A phenylalanine in a loop of bacterial ribosome-binding factor A offers its aromatic ring to a binder, at a site that also takes in neighbouring strands and helices. Here an 83-residue helical minibinder is varied against that site. Every structure is a computer model, and every effect on binding is predicted from those models rather than measured.

Target sequence: MTSRRPHRIGEQIQKEISSLLTRGVKDPRIGFVTITGVDMTPDLHLAKVYYTVLGDETSRRDTEKGLKKAVPFLRHELGRRIRLRYTPDLMFVFDSTLDFGERIDNLLKQAAATRSEDDPEASPTD

Starting binder: MEKELLKLIAKHKKDREFLYILIALYLNFKYQMDFGEKGYQALNYLEKEYAKAIGKKDKEKAKDIKKVIKMLKKEFKKRKESQ

Co-folded model of the target and the binder:
């Protein structure tokens, strides 16, 4: 059940949705949104798009409304960028700090690896 | 930017609110490439967080927030010049 195809598609969707939110959506209700991950259902019909927002509760509420309004546009544009039999439905899910824990652990591992495995001079590669 | 943000994430791992901000910025740099008008919202938010850190006399956090602000402003200037 842990097929690599839904994981690969989820990563691609994360990249594409992040780009579209920056360049394609001009809704002023959408604040500083970060896509933190995408979980695909195994049948590839639904993409759960996890997001967070920098700001207060008002910014979070406004962003939620703006994202819901943007779903048809985002789904349409996603279909042009991803060659699937049919474009998955999009569901935006607010990502709390508790649900962020796995990503924090992975980021901390990357930080430790940069210090110990790469040359500690810190500027050789981007 | 990305490597510098990862260093700050490791440094502030116990400050969940600041860590959340740093990770959000890191992922935006990694996946969104262009901050546009939303980038100014992030700057405004960071300026408020800087003022809070100064008010709480948390000099270490304030220093690191100002560093992030400088990095973002430098990135905005660079993108403006490449149009």
């Amino acid at each position: 059940m842990t097929s690599r195809r839904p994981h690969r598609i989820g990563e691609q969707i994360q990249k594409e949705i992040s780009s579209l939110l920056t360049r394609g959506v001009k809704d002023p209700r959408i604040g500083f949104v970060t896509i933190t991950g995408v979980d695909m259902t195994p049948d590839l019909h639904l993409a759960k798009v996890y997001y967070t927002v920098l700001g207060d509760e008002t910014s979070r509420r406004d962003t939620e409304k703006g994202l819901k309004k943007a779903v048809p546009f985002l789904r349409h544009e996603l279909g042009r960028r991803i060659r699937l039999r049919y474009t998955p439905d999009l569901m935006f899910v607010f990502d709390s700090t508790l649900d962020f824990g796995e990503r924090i652990d992975n980021l901390l591992k990357q930080a430790a690896a940069t210090r110990s495995e790469d040359d500690p001079e810190a500027s050789p590669t981007d | 930017m990305e490597k510098e943000l990862l260093k700050l994430i490791a440094k502030h791992k116990k400050d969940r609110e600041f860590l959340y901000i740093l990770i959000a910025l890191y992922l935006n740099f990694k996946y969104q490439m262009d901050f546009g008008e939303k980038g100014y919202q992030a700057l405004n938010y960071l300026e408020k967080e800087y003022a809070k850190a100064i008010g709480k006399k948390d000099k270490e956090k304030a220093k690191d927030i100002k560093k992030v602000i400088k990095m973002l402003k430098k990135e905005f200037k660079k993108r403006k010049e490449s149009q």

In the starting model, the binder's second helix lies across target Thr34, Leu54, Phe100 and Ile104, while binder Leu25, Asn28, Phe35 and Ala42 gather around the ring of target Phe32. Each trial makes substitutions in the binder and is compared with the best design so far, the incumbent.

## Trial 1: Position 79

R79Y, in the fourth helix, leaves the ranking about the same, and the starting design stays. The arginine has no steady contact with the target, and the tyrosine only grazes target Arg23, apparently too lightly to matter.

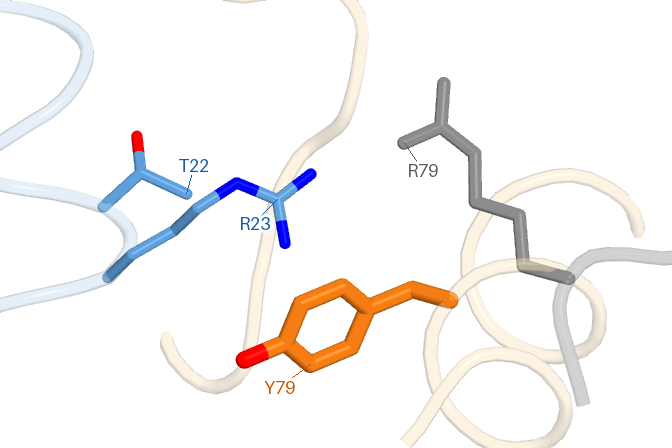
R79Y beside target Thr22 and Arg23, with the old side chain in gray, the new one in orange and target residues in blue. Only one of the repeated predictions is pictured each time, with dashes for its possible hydrogen bonds; the discussion ignores those that don't recur across predictions.

## Trial 2: Positions 31, 34 and 38

With Y31D, D34E and K38F, the modelled interaction gets weaker. In the incumbent, Tyr31 rests against target Gln14 and Lys15, the Asp34 backbone hydrogen-bonds to target Thr22, and Lys38 bonds to the backbone of target Ile30. Phenylalanine cannot donate that last bond, and aspartate offers far less packing surface than tyrosine. Either loss could matter, but the variant cannot be placed reliably enough to tell.

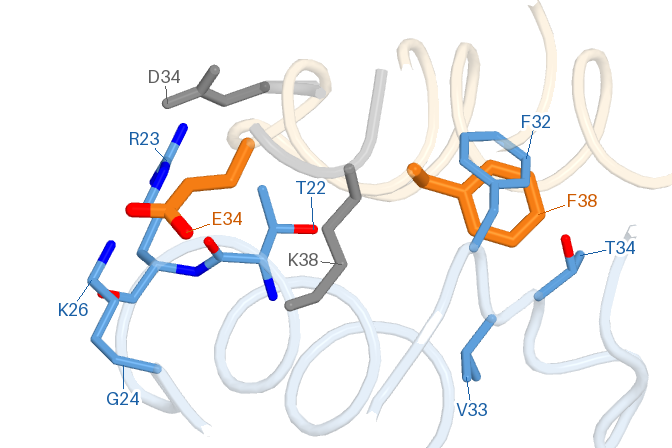
K38F and D34E, laid onto the earlier pose, with target residues including Thr22, Lys26 and Phe32.

## Trial 3: Positions 16, 28 and 32

R16E, N28G and Q32M together rank worse. Binder Arg16 bonds to the backbone of target Thr97, and Asn28 packs against target Phe32 and bonds to Thr34; binder Gln32 has no regular partner. The variant's placement is uncertain, but reversing a charge and putting flexible glycine into a helix are both plausible costs.

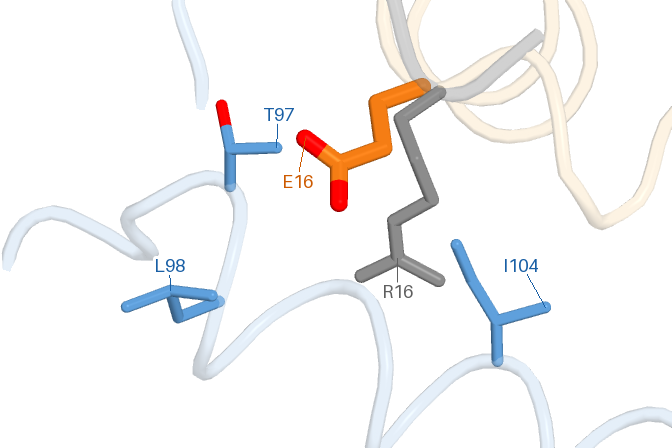
R16E with target Thr97, Leu98 and Ile104.

## Trial 4: Positions 20, 23 and 32

Y20F, I23V and Q32N score level with the incumbent, which is retained. Binder Tyr20 hydrogen-bonds to target Thr52 and the Asp95 backbone, while Ile23 meets target Phe100, Ile104 and Leu107. Losing a hydroxyl and a methyl group brings no evident penalty, although no dependable model shows what replaces these contacts.

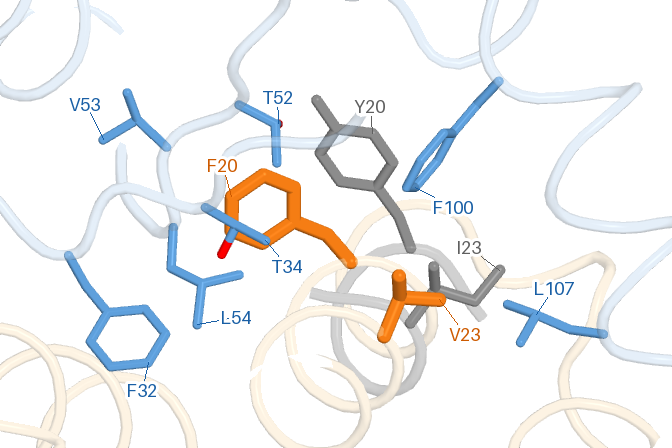
Y20F and I23V, laid onto the earlier pose, with target residues including Thr52, Phe100 and Leu107.

## Trial 5: Positions 20, 27 and 32

The ranking hardly moves with Y20H, L27N and Q32N, so none is adopted. The binder shifts on the target. His20 keeps only the tyrosine's packing against target Thr52, and Asn27 trades the leucine's packing on target Thr34 and Thr36 for a bond to the Ile35 backbone. Binder Lys13 gains a salt bridge to target Asp105, while Ile23 loses target Leu107. Gains and losses seem to cancel.

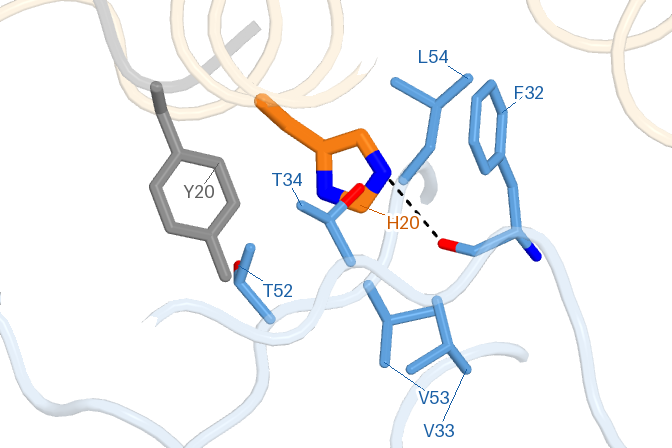
Y20H, with the old binder laid onto the new pose, near target Thr34, Thr52 and Leu54.

## Trial 6: Positions 6, 10 and 26

L6M, A10P and Y26R are expected to reduce affinity. Binder Leu6 and Tyr26 both cover target Leu107, and Ala10 skims the same target helix. The new contacts cannot be trusted, but proline may distort the binder's first helix, and arginine brings charge to a hydrophobic patch.

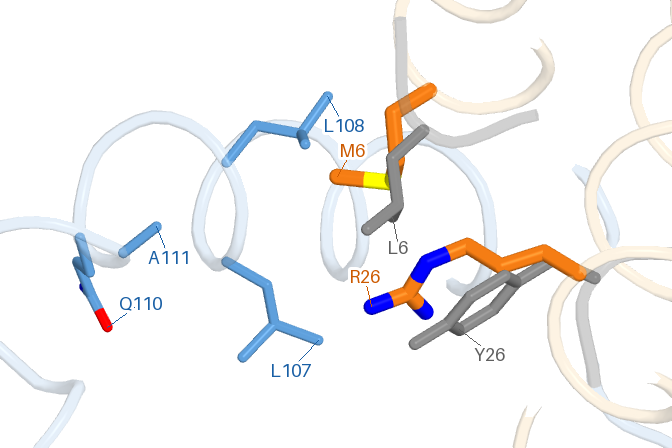
L6M and Y26R with target Leu107, Leu108, Gln110 and Ala111.

## Trial 7: Positions 20, 32 and 33

Y20S, Q32N and M33L rank better and all pass into a new incumbent. The tyrosine's contacts disappear, and Ser20 bonds through its backbone to target Thr34. In the binder's loop, Asn32 remains unengaged and Leu33 brushes target Lys15, Ser18 and Ser19.

The binder shifts, giving up some contacts but bringing Leu6 onto target Leu108, Lys13 to target Asp105, and Glu17 to the backbone of target Gly55. A small residue at position 20 may permit a better seating than the rings tried there, though serine is not tested alone.

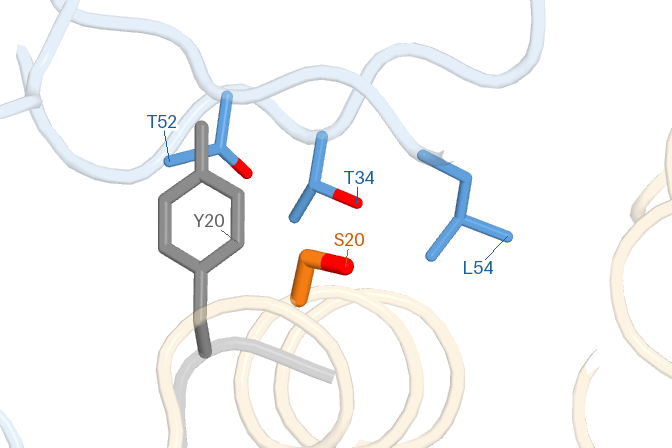
Y20S, with the old binder laid onto the new pose, near target Thr34, Thr52 and Leu54.

## Trial 8: Positions 33, 38 and 42

The variant carrying L33F, K38R and A42P scores below the incumbent. Phe33 packs more fully than leucine against target Lys15 and Ser18, but Arg38 leaves the backbone of target Ile30 for that of Leu21. Pro42 still touches target Phe32, yet may strain the binder's third helix. The pose changes, and the Leu6 and Glu17 contacts just gained are lost.

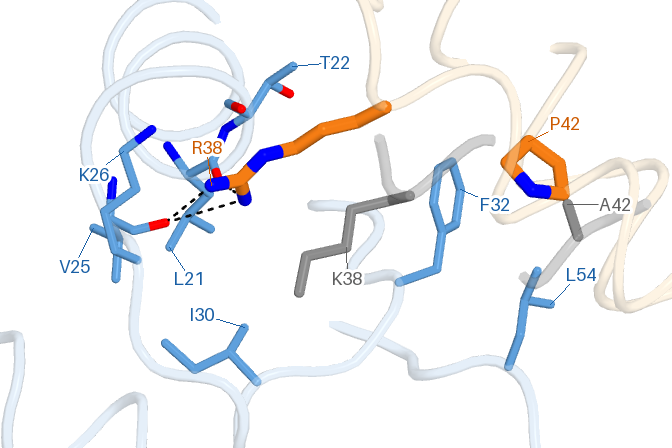
K38R and A42P with target residues including Leu21, Ile30 and Phe32.

## Trial 9: Positions 3, 21 and 27

K3Y, I21L and L27M make the modelled interaction far weaker. Binder Lys3 lies near the like charge of target Arg115, Ile21 packs against target Leu54, and Leu27 touches target Gln14. Removing a repulsion and exchanging similar hydrophobic residues look harmless, and with no reliable pose the size of the drop is unexplained.

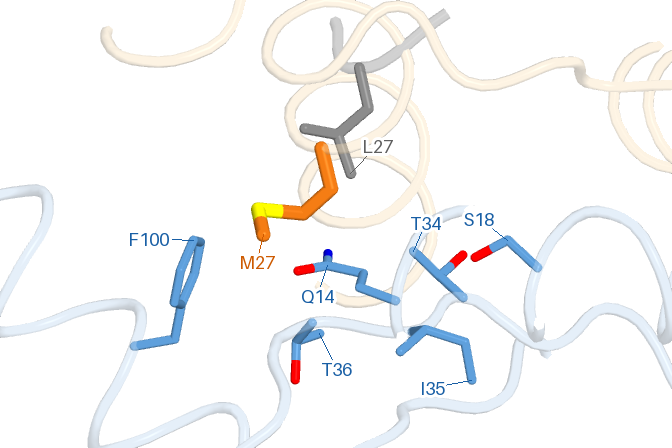
L27M with target residues including Gln14, Thr34 and Thr36.

## Trial 10: Positions 31, 51 and 79

Y31W, A51S and R79Y are predicted to enhance affinity, and all are carried forward. Where binder Tyr31 now reaches only target Lys15, the broader tryptophan covers Gln14 as well. Tyr79 settles against target Arg23, and position 51 stays clear of the target. Since R79Y alone was neutral earlier, tryptophan is the likeliest contributor, but its effect is not isolated.

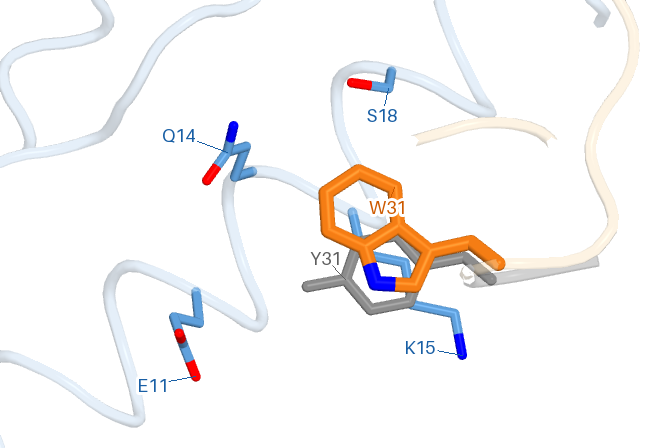
Y31W with target Glu11, Gln14, Lys15 and Ser18.

## Trial 11: Position 29

F29Y scores above the incumbent and replaces it. Neither ring makes steady contact with the target. Next door, binder Lys30 gains a salt bridge to target Glu11, while Lys38 loses its packing against target Phe32. The hydroxyl presumably acts indirectly, through small adjustments within the binder.

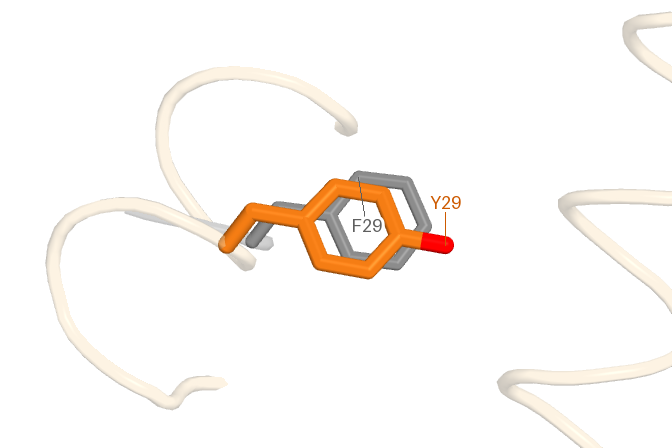
F29Y, with no target residue close enough to be drawn.

## Trial 12: Positions 17, 24 and 45

E17A, A24N and Y45F rank worse. Ala17 loses the glutamate's bond to the backbone of target Gly55 and most of its contact with Leu54. Asn24 keeps the alanine's packing and adds bonds to target Thr34 and the Val33 backbone, while Phe45 stays on target Leu54. Binder Gln41 stops packing against target Phe32. The new hydrogen bonds apparently fail to repay the losses.

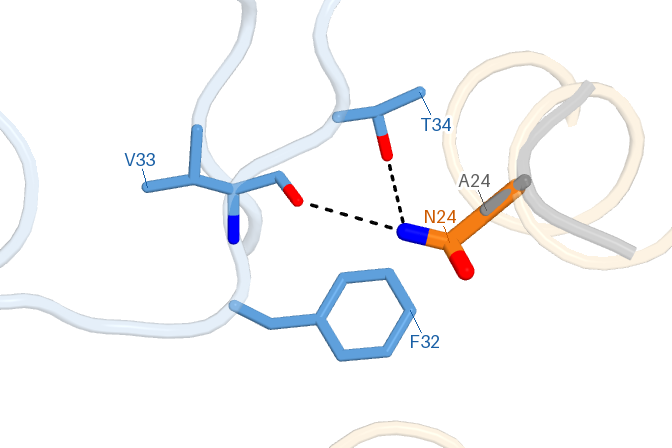
A24N with target Phe32, Val33 and Thr34.

## Trial 13: Position 18

With F18Y, the modelled interaction gets much weaker. Neither side chain engages the target, yet contacts rearrange: binder Leu6, Lys13 and Glu17 lose packing against target Leu108, Ile104 and Leu54, respectively, while others form, including binder Asp34 against target Arg23. The hydroxyl may disturb the binder's own packing.

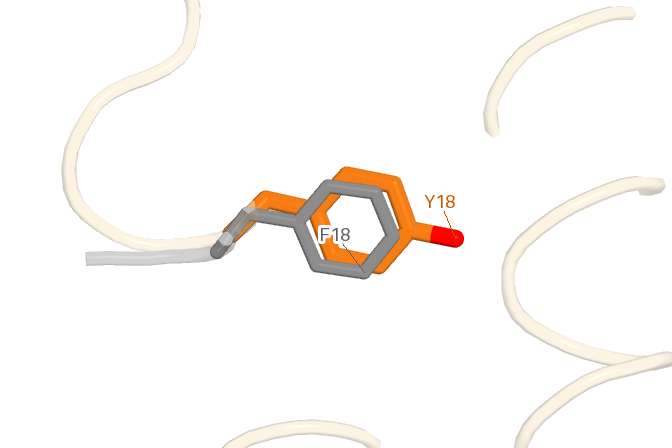
F18Y, with no target residue near enough to appear.

## Trial 14: Position 9

I9M makes no appreciable difference to the ranking and is set aside. The isoleucine packs against target Leu108, whereas methionine reaches Ile104, which binder Lys13 ceases to touch. This looks like an even exchange.

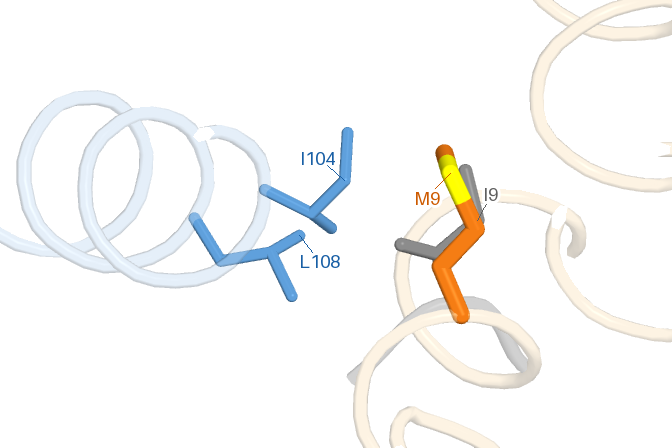
I9M with target Ile104 and Leu108.

## Trial 15: Positions 9, 23 and 79

I9M, I23V and Y79E strengthen the modelled interaction, and this variant becomes the incumbent. Met9 again reaches target Ile104. Val23, though smaller than isoleucine, keeps target Thr34 and Ile104 and adds Phe100, while Glu79 gives up the tyrosine's contact with target Arg23. Binder Ser20 also meets target Phe100, and Arg16 bonds to the backbone of target Val53.

Because I9M alone was neutral, the gain seems to need at least one of its companions. Valine may let the helix nestle closer, although it brought no gain alongside Phe20 in trial 4.

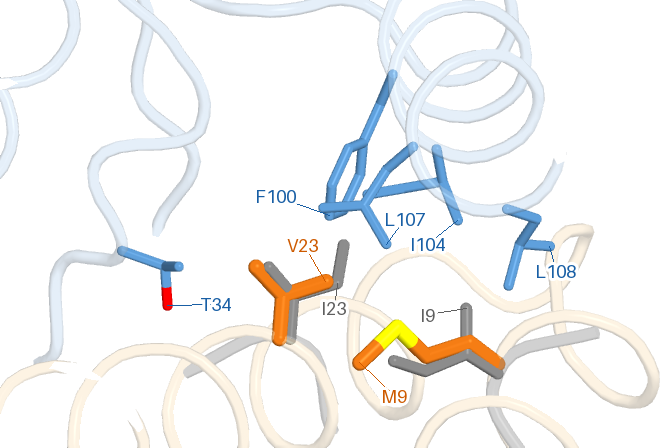
I23V and I9M with target Thr34, Phe100, Ile104, Leu107 and Leu108.

## Trial 16: Positions 13, 33 and 38

K13L, L33F and K38I score far below the incumbent. Leu13 packs against target Ile104 and Asp105 but cannot keep the lysine's salt bridge. Ile38 touches target Thr22 instead of bonding to the backbones of Asp27 and Ile30. Phe33 again packs more fully than leucine, while binder Glu17 and Asp34 lose their hydrogen bonds to target Gly55 and Thr22. The added hydrophobic contact seems a poor substitute for these polar links.

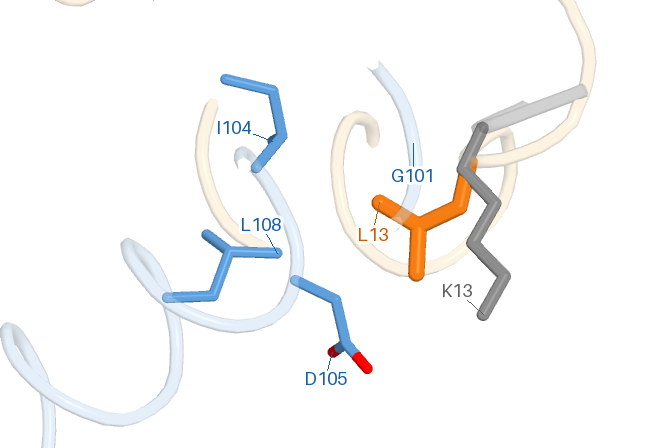
K13L with target Gly101, Ile104, Asp105 and Leu108.

## Trial 17: Position 18

F18Y, now made in the newer incumbent, ranks worse. Position 18 again has no steady target contact, and this time no change at the interface explains the result. The repeated penalty suggests a role for phenylalanine within the binder.

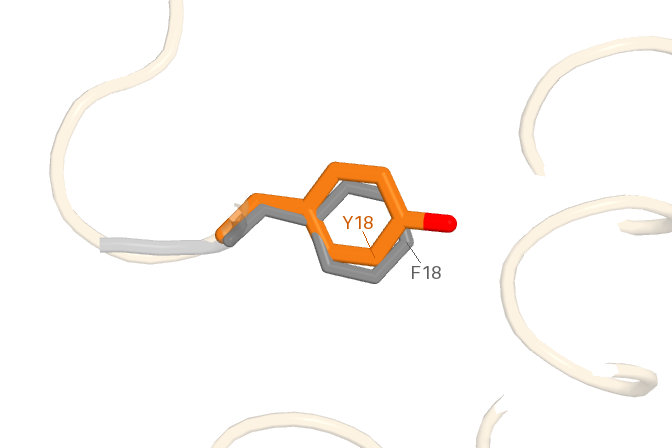
F18Y, again with no target residue close enough to be drawn.

## Trial 18: Position 74

K74E leaves the predicted affinity essentially unchanged and is not kept. Neither residue at this fourth-helix position engages the target, which probably explains why even a charge reversal is tolerated.

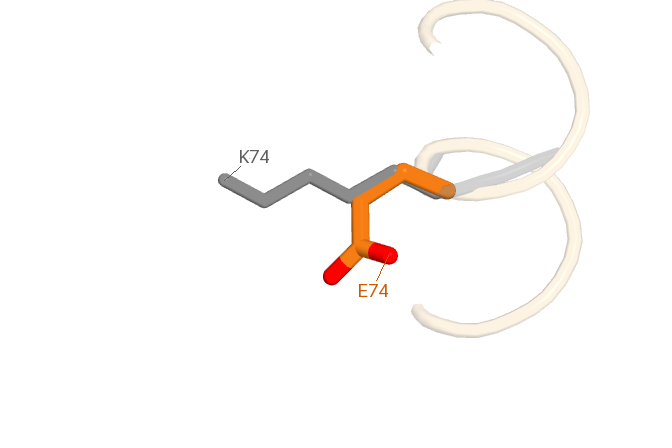
K74E, with no target residue near enough to appear.

## Trial 19: Positions 59, 65 and 79

The modelled interaction weakens with K59Y, I65L and E79Y, all in the fourth helix. Tyr79 regains target Arg23, while positions 59 and 65 remain out of contact. The contacts do not account for the decline.

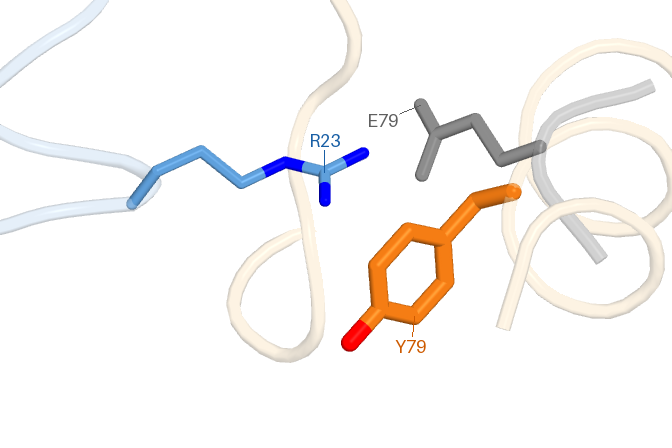
E79Y beside target Arg23.

## What the target asks of a binder

The best design is the incumbent from trial 15, which ranks far better than the start and has a confidently predicted interface. It carries I9M, Y20S, I23V, F29Y, Y31W, Q32N, M33L, A51S and R79E.

Final binder: MEKELLKLMAKHKKDREFLSILVALYLNYKWNLDFGEKGYQALNYLEKEYSKAIGKKDKEKAKDIKKVIKMLKKEFKKEKESQ

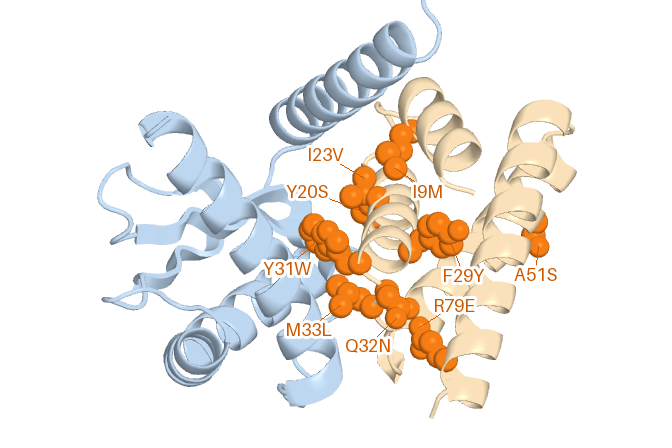
The final complex, with the target in pale blue, the binder in pale orange and side chains that differ from the start as orange spheres.

The predictions favor hydrophobic cover for target Phe100, Ile104, Leu107 and Leu108, supplied by binder Leu6, Met9, Leu19, Val23 and Tyr26. Compact side chains at binder positions 20 and 23 appear to suit the region by target Thr34 and Phe100. Binder Ala24, Phe35, Gln41 and Ala42 surround target Phe32, Ile21 meets target Leu54, and the broad ring of Trp31 covers target Gln14 and Lys15.

Around this packing, the models favor polar anchors: binder Lys13 to target Asp105, binder Asp34 to target Thr22 and Arg23, and binder Arg16, Glu17 and Lys38 to the target's backbone. They disfavor variants that replace these anchors or put proline into a helix, though those changes come only in combinations. The clearest single preferences lie off the interface, with tyrosine favored at binder position 29 and disfavored at position 18.